# Nanobody design against a bacterial HPt domain

The target is an HPt domain-containing protein from Hymenobacter coccineus, possibly just one domain of it.

Target sequence: MARRAPSVAPPRPGPLYDLSAVRQMVGDNESFVRHLVGVFCTSTPPILEALRQALAQADWPALADAAHHLKSSLYGMGVAPLFDAIRELEACEAQSLTPARAAWLVGEITAVTAEVMASLAQAFPGV

Starting nanobody: DVQLQASGGGSVQAGGSLRLSCVASQNLDDFLVMGWYRQVPGSQRERVALITRTYTSLAGSVEGRFTISRDNAKNSIYLQMNNLKPEDSAVYYCRALGRESYWGQGTQVTVSS

Computed backbone of the complex, before any changes:
């Protein structure tokens, strides 16, 4: 079955998130940056649960709604790996996504967003 | 696709007040943060005030004199400017951060001594 993982997995290409746009807008106000990170980490898990439930119920309007709700946070926090995925999911009705494609997108969004939150928790302890 | 319309500038004597408005073409909850910047000719734009759904921040030079607010029903943010000084004279710009950084056109504020 699985063999022991190599000593180092290859690093991900590019950053998972990029706070440079936020920092350019807010300047050296670290408390403001920490506030935005905190809101992202507390507000995102309920939205991911809404995606999962909408998918399980084949509720396409609810799925698009939850994707729309998450989109502005992903964009503002610079989560570039998910920009196309979240747009595609938000447009699930207009683009007639198959259930399999929607499930794949929800899975990808969930996994990458969880990784982003874990990385932010390390970078901003106490949020 | 995103449009920000700033208004409310004008001329006022020192000590006076003005209220700037910025109307967005979409719901303000689509933006992570919004704010006001100002620019004097020959200088870079400087941050004046920022606002989110739950948080505001003002530049030290205007703290106590300016306030920033938002009204989601009107897709608008506002800058109330009191006790204006000649050094507040500038073109004021509305800005919003969503998918990209969006700027409104400027509105001129002129404070005469």
């Amino acid at each position: 079955m699985a063999r022991r993982a190599p000593s180092v997995a290859p690093p991900r290409p590019g950053p998972l998130y990029d706070l440079s746009a936020v920092r350019q807008m807010v300047g050296d106000n670290e408390s403001f940056v920490r506030h935005l990170v905190g809101v992202f980490c507390t507000s995102t898990p309920p939205i991911l649960e809404a995606l999962r439930q909408a998918l399980a119920q084949a509720d396409w309007p609810a799925l698009a709604d939850a994707a729309h709700h998450l989109k502005s946070s992903l964009y503002g926090m610079g989560v570039a790996p998910l920009f196309d995925a979240i747009r595609e999911l938000e447009a699930c009705e207009a683009q007639s996504l198959t259930p399999a494609r929607a499930a794949w997108l929800v899975g990808e969004i969930t996994a990458v967003t969880a990784e982003v939150m874990a990385s932010l928790a390390q970078a901003f302890p106490g949020v | 696709d995103v449009q920000l319309q700033a208004s409310g500038g004008g001329s006022v004597q020192a000590g006076g007040s003005l209220r700037l408005s910025c109307v967005a073409s979409q719901n303000l909850d689509d933006f992570l943060v919004m704010g006001w910047y100002r620019q004097v000719p020959g200088s870079q734009r400087e941050r004046v005030a920022l606002i989110t759904r739950t948080y505001t921040s003002l530049a030290g030079s205007v703290e106590g004199r300016f306030t920033i607010s938002r009204d989601n029903a009107k897709n608008s943010i506002y800058l109330q400017m009191n006790n204006l000084k000649p050094e507040d004279s500038a073109v004021y710009y509305c800005r919003a951060l969503g998918r990209e950084s969006y700027w409104g056109q400027g509105t001129q504020v002129t404070v005469s001594s």

The site is mostly helical. It includes hydrophobic target residues such as V22, M25, V26, F32 and L36, a stretch from H68 to M77, and the charged D84, R87 and E90. Numbering is sequential along each chain and follows no antibody scheme.

Structures here are predicted, and binding outcomes are computed from them, not measured. Each mutant is made from the running best and compared with it.

## CDR2 and the surface around target F32

The first mutant carries L50I, at a CDR2 leucine that rests against target M25, V26 and F32. By the model, it is less likely to bind than the start. Isoleucine keeps V26 and F32 but misses M25, suggesting that branching nearer the backbone costs useful reach.

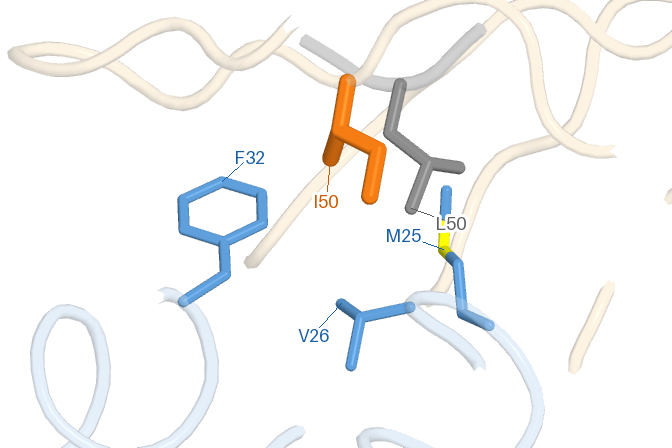
L50I beside target M25, V26 and F32, with the old side chain gray, the new one orange and target residues blue. These views use one predicted model apiece and draw its polar contacts as dashes; only those that persist from model to model count as bonds in the text.

Next, L50I comes with Y55D and L97F. Binder Y55 lies against target F32 and H35, and binder L97 against target A21 and V22. The model finds this mutant far less likely to bind. It cannot place the nanobody reliably, so no contacts explain the result.

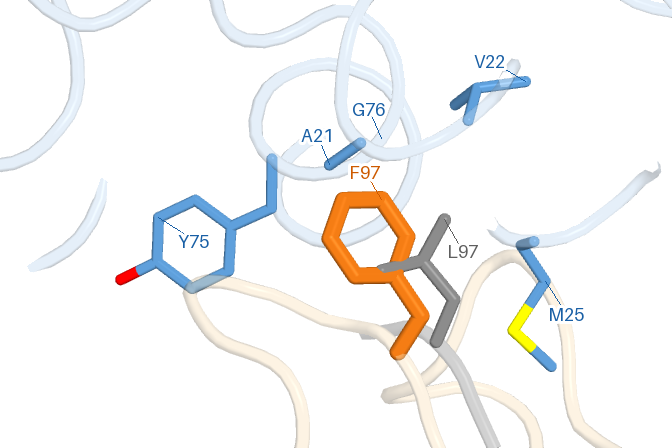
L97F with target A21, V22, M25, Y75 and G76.

Another mutant combines L50V with T54E and R99P. Binder T54 grazes target H35, while binder R99 leans on target Y75, near the similarly charged R87. Binding is predicted to be far less likely. Valine reaches only target F32, glutamate finds no steady partner, and proline still meets Y75. Lost packing at position 50 may contribute, and the start remains the running best.

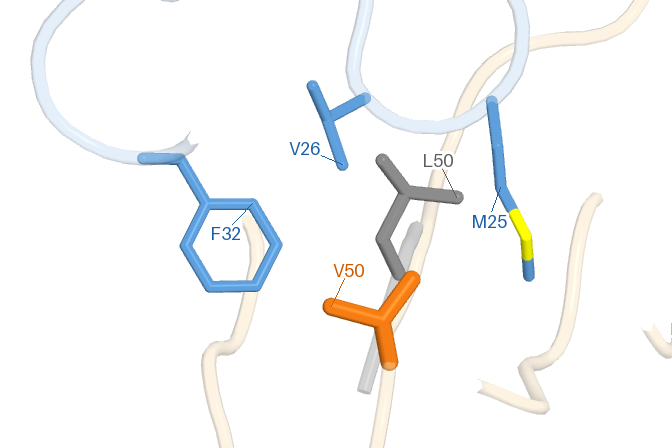
L50V with target M25, V26 and F32.

T52S removes a methyl group from a threonine touching target F32. This mutant is more likely to bind, by the model, and becomes the running best. Serine keeps that contact, binder V33 gains target L36, and binder R47 moves its hydrogen bond from the backbone of target V26 to that of Q24. An unbranched side chain may let the surfaces settle together better.

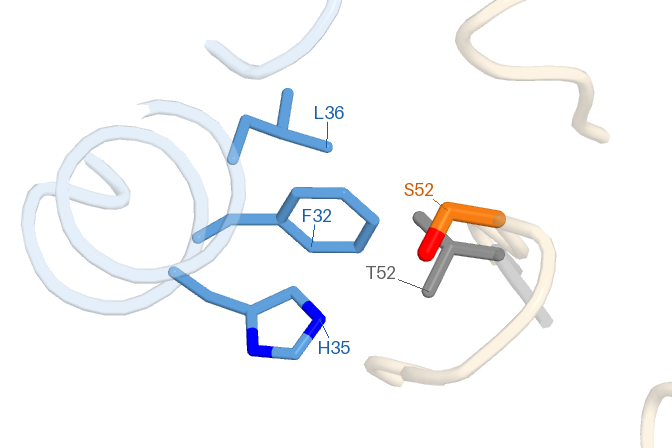
T52S with target F32, H35 and L36.

L50F, T54S and R99Y follow. At this stage binder L50 meets target M25, V26 and F32, binder T54 hydrogen-bonds to target H35, and binder R99 contacts target Y75. The model rates the combination less likely to bind. Phenylalanine keeps the leucine's partners and tyrosine adds target K71. The bond to H35 passes from position 54 to the backbone of binder S52, while binder D29 loses its backbone bond to target S72. No single cause stands out.

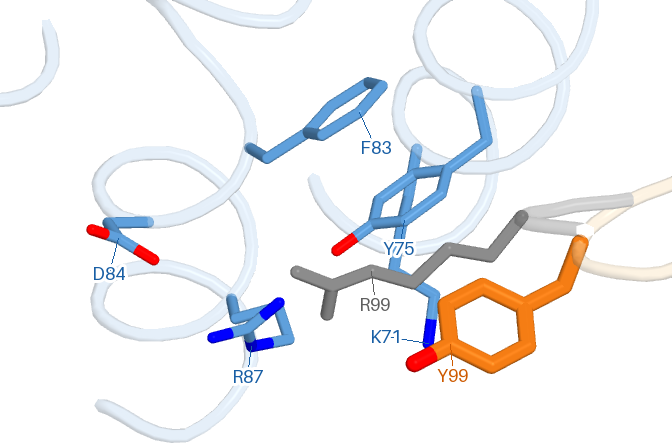
R99Y with target K71, Y75, F83, D84 and R87.

## CDR1 and the surface from target V22 to M77

F31L, V33L and S52Q arrive together. Binder F31 brushes target S72, binder V33 contacts target M25, F32 and L36, and binder S52 touches target F32. The predicted likelihood of binding is about unchanged, so none is kept. Leucine 33 trades target F32 for V26. Glutamine adds target L36 and bonds to H35 as binder T54 lets go, so gains and losses may cancel.

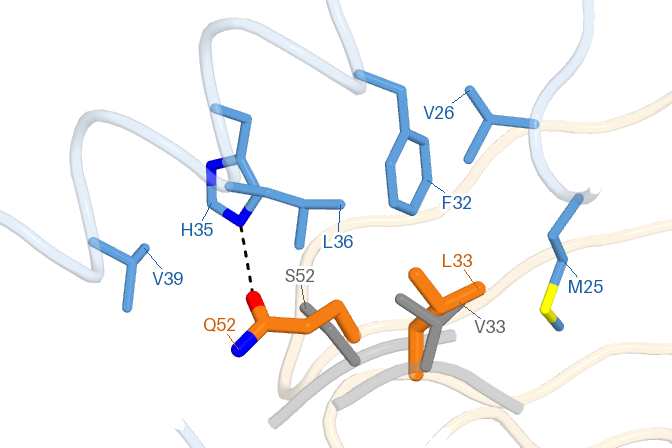
V33L and S52Q with target M25, V26, F32, H35 and L36.

Now consider L32F, L50I and Y55R. Binder L32 touches target L36 and G76, while binder L50 and Y55 both meet target F32 and their other original partners. By the model this mutant is more likely to bind, and all three substitutions enter the running best. The binder's new F32 spans target V22, L36, S72, S73, G76 and M77. Arginine keeps the tyrosine's partners, and isoleucine again misses target M25. Since L50I alone was unfavorable, the ring's broad packing is a plausible source of the gain, though no mutant isolates it.

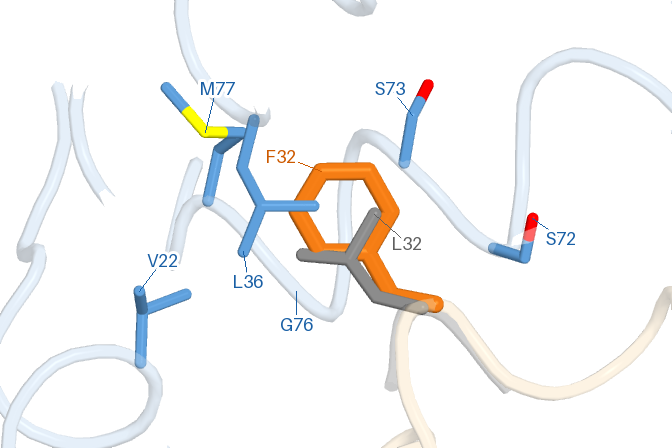
L32F with target V22, L36, S72, S73, G76 and M77.

The next substitutions are D29T, D30N and G98R. The backbone of binder D29 bonds to target S72, binder D30 bonds to target H68, and binder G98 skims target Y75 and G76. The model sees binding as about equally likely, and the running best stands. Both hydrogen bonds disappear, and the new arginine makes little contact. Gains elsewhere, including a bond from binder R53 to target S72, may compensate.

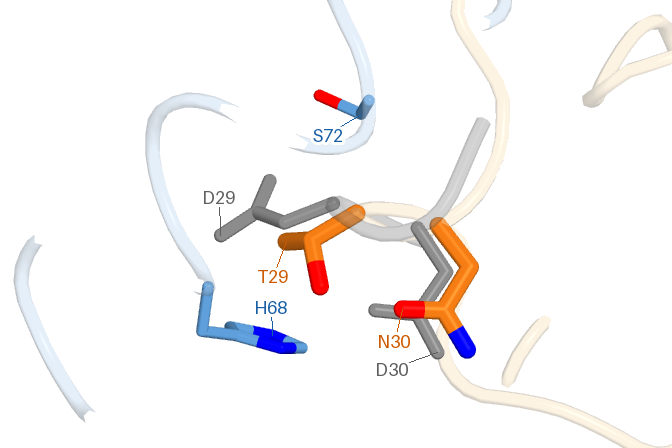
D30N and D29T with target H68 and S72.

D29E is then combined with V33L and S57Q. Binder D29 has its backbone bond to target S72, binder V33 now rests on target M25, and binder S57 bonds to target N29 and touches target F32. Binding becomes more likely, by the model, and this mutant is the new running best. Glutamate adds a hydrogen bond to target H68, leucine adds target V22 and L36, and glutamine adds a bond to the backbone of target V26. Binder D30 switches from target H68 to a salt bridge with K71. Each longer side chain reaches new partners, so the credit may be shared.

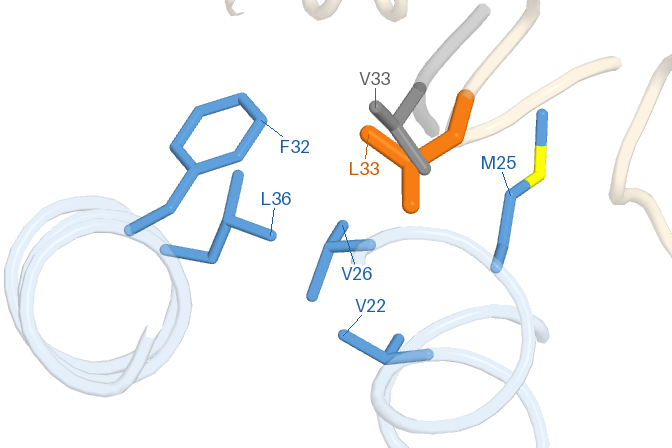
V33L with target V22, M25, V26, F32 and L36.

Another mutant carries D30Y, F32S and R55N. These replace the aspartate paired with target K71, the ring lying among target V22, L36 and M77, and the arginine on target F32 and H35. It is far less likely to bind in the prediction. Asparagine preserves the arginine's contacts, but serine only grazes target S72 and G76, and tyrosine lies against K71 and Y75 with no salt bridge. Losing the ring and the charge pair probably matters most.

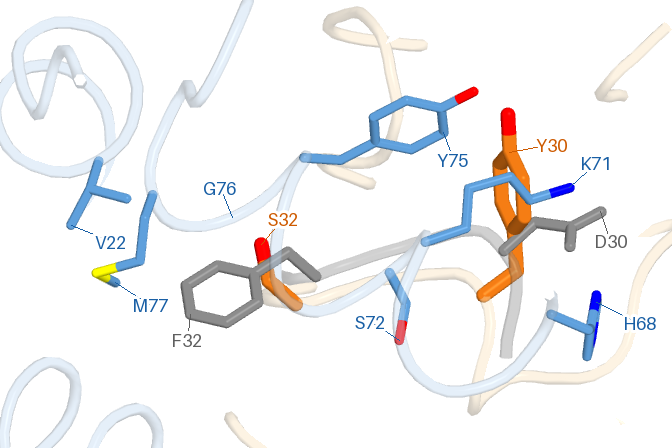
F32S and D30Y with target V22, H68, K71, S72, Y75, G76 and M77.

## The loops facing target M25, L36 and Y75

S52I changes a serine that now only brushes target F32 and L36. The model makes this single mutant far less likely to bind. Isoleucine contacts L36, but binder R47 loses its bonds to the backbone of target Q24 and M25. Isoleucine and threonine both branch at the beta carbon, unlike serine and the apparently tolerated glutamine, so such branching may disturb how the nanobody sits.

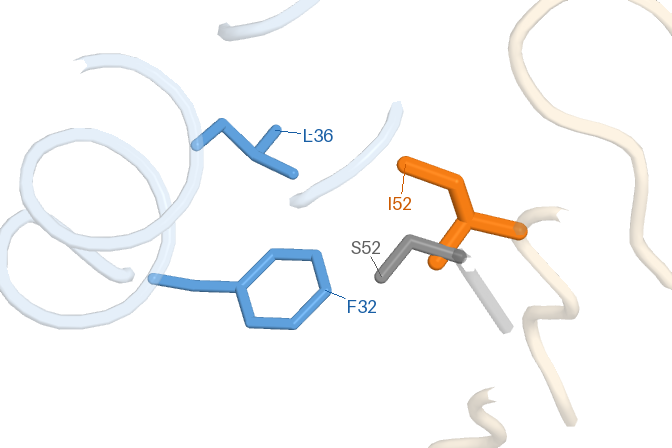
S52I with target F32 and L36.

Next come G35F, L97Y and R99L. Binder G35 lightly touches target M25, and binder L97 meets target A21 and V22. Binder R99 now lies along target Y75 and F83 and forms a salt bridge with D84. By the model, binding is far less likely. No dependable arrangement of the complex emerges, so crowding by the new rings is only a guess.

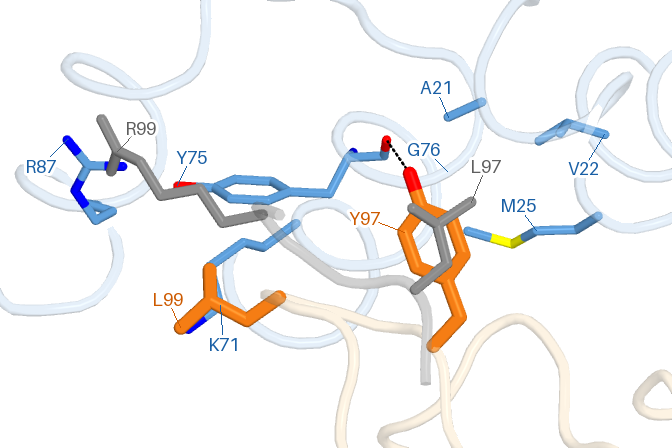
R99L and L97Y with target A21, V22, M25, K71, Y75, G76 and R87.

G35F also appears with F32G and M34V. Binder M34, like G35, hardly meets target M25, whereas binder F32 has its broad contacts. This mutant too is predicted far less likely to bind. Again its placement is uncertain and contacts offer no explanation. Both mutants share G35F, which makes bulk there suspect, but removing the ring at 32 could suffice.

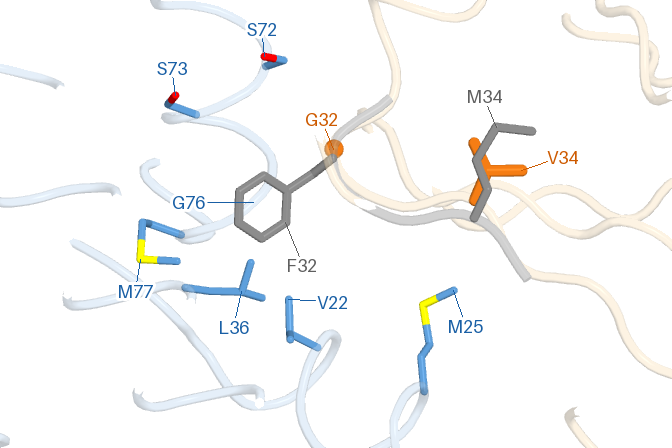
F32G and M34V with target V22, M25, L36, S72, S73, G76 and M77.

F32H, R95V and R99E alter that same ring, the arginine against target M25 and the arginine paired with target D84. The result is far less likely to bind, according to the model. Histidine retains only target L36 and G76, while valine keeps M25. Glutamate pairs with target R87, but the salt bridges to D84 and, from binder D30, to K71 are gone. The new charge pair apparently cannot offset these losses.

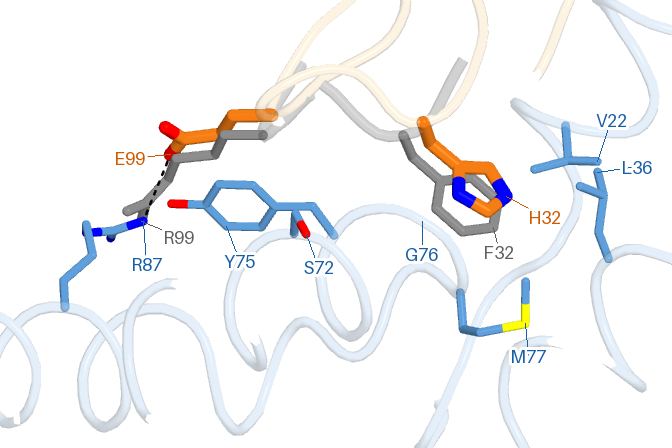
F32H and R99E with target V22, L36, S72, Y75, G76, M77 and R87.

R53Y, R95I and R99F replace arginines that respectively bond to target S72, touch M25 and pair with D84. The modelled chance of binding falls sharply. Tyrosine has no stable partner, isoleucine keeps target M25, and phenylalanine keeps Y75 without F83 or D84. Binder D30 also loses target K71, so the loss of polar pairings is a reasonable explanation.

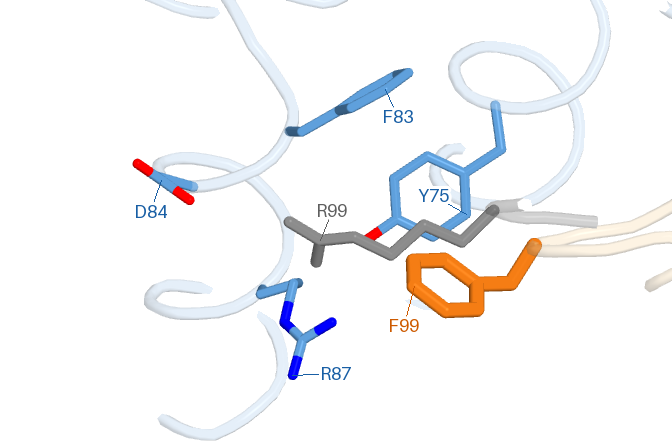
R99F with target Y75, F83, D84 and R87.

L33F enlarges a leucine that sits against target V22, M25 and L36. By the model, this mutant is far less likely to bind. The ring keeps those partners and adds V26, yet binder R47 loses its packing with target M25 and its bonds to the Q24 and M25 backbone. As with S52I, added local contact seems to come at the framework's expense.

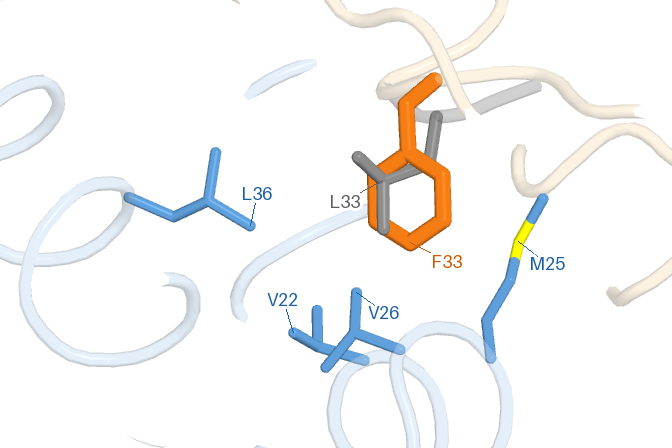
L33F with target V22, M25, V26 and L36.

## The whole interface

The overall best carries D29E, L32F, V33L, L50I, T52S, Y55R and S57Q. By the model, it is far more likely to bind than the start, and its interface is predicted with confidence.

Final nanobody: DVQLQASGGGSVQAGGSLRLSCVASQNLEDFFLMGWYRQVPGSQRERVAIISRTRTQLAGSVEGRFTISRDNAKNSIYLQMNNLKPEDSAVYYCRALGRESYWGQGTQVTVSS

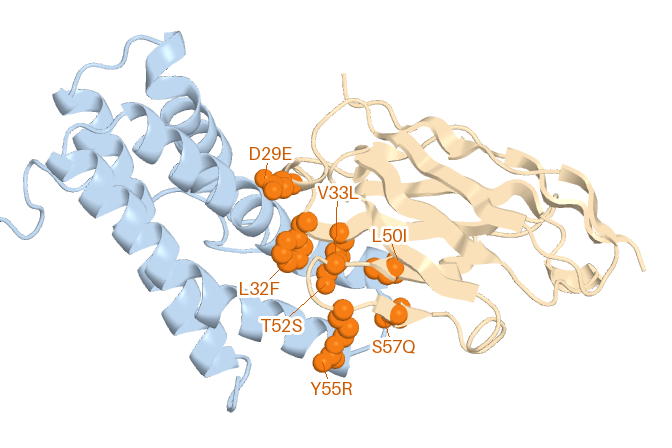
The final complex, with the target pale blue, the binder pale orange and side chains that differ from the start as orange spheres.

The predictions favor a hydrophobic center in CDR1, with phenylalanine at binder position 32 reaching target V22, L36 and M77, and leucine at 33 against target M25. Around it they favor polar pairings: binder E29 with target H68, binder D30 with target K71, binder Q57 with target V26 and N29, and binder R99 with target D84. They also favor a small serine at 52 and keeping framework Y37 and R47 bonded to the target backbone around M25.

Most of these preferences are inferred from combined substitutions. The clearest things to avoid, each tested alone, are beta branching at 52 and phenylalanine at 33. Leucine is also favored over isoleucine at 50 in isolation, although the best design carries isoleucine. With less certainty, the predictions argue against smaller or polar residues at 32, bulk at 35 and replacing binder R99.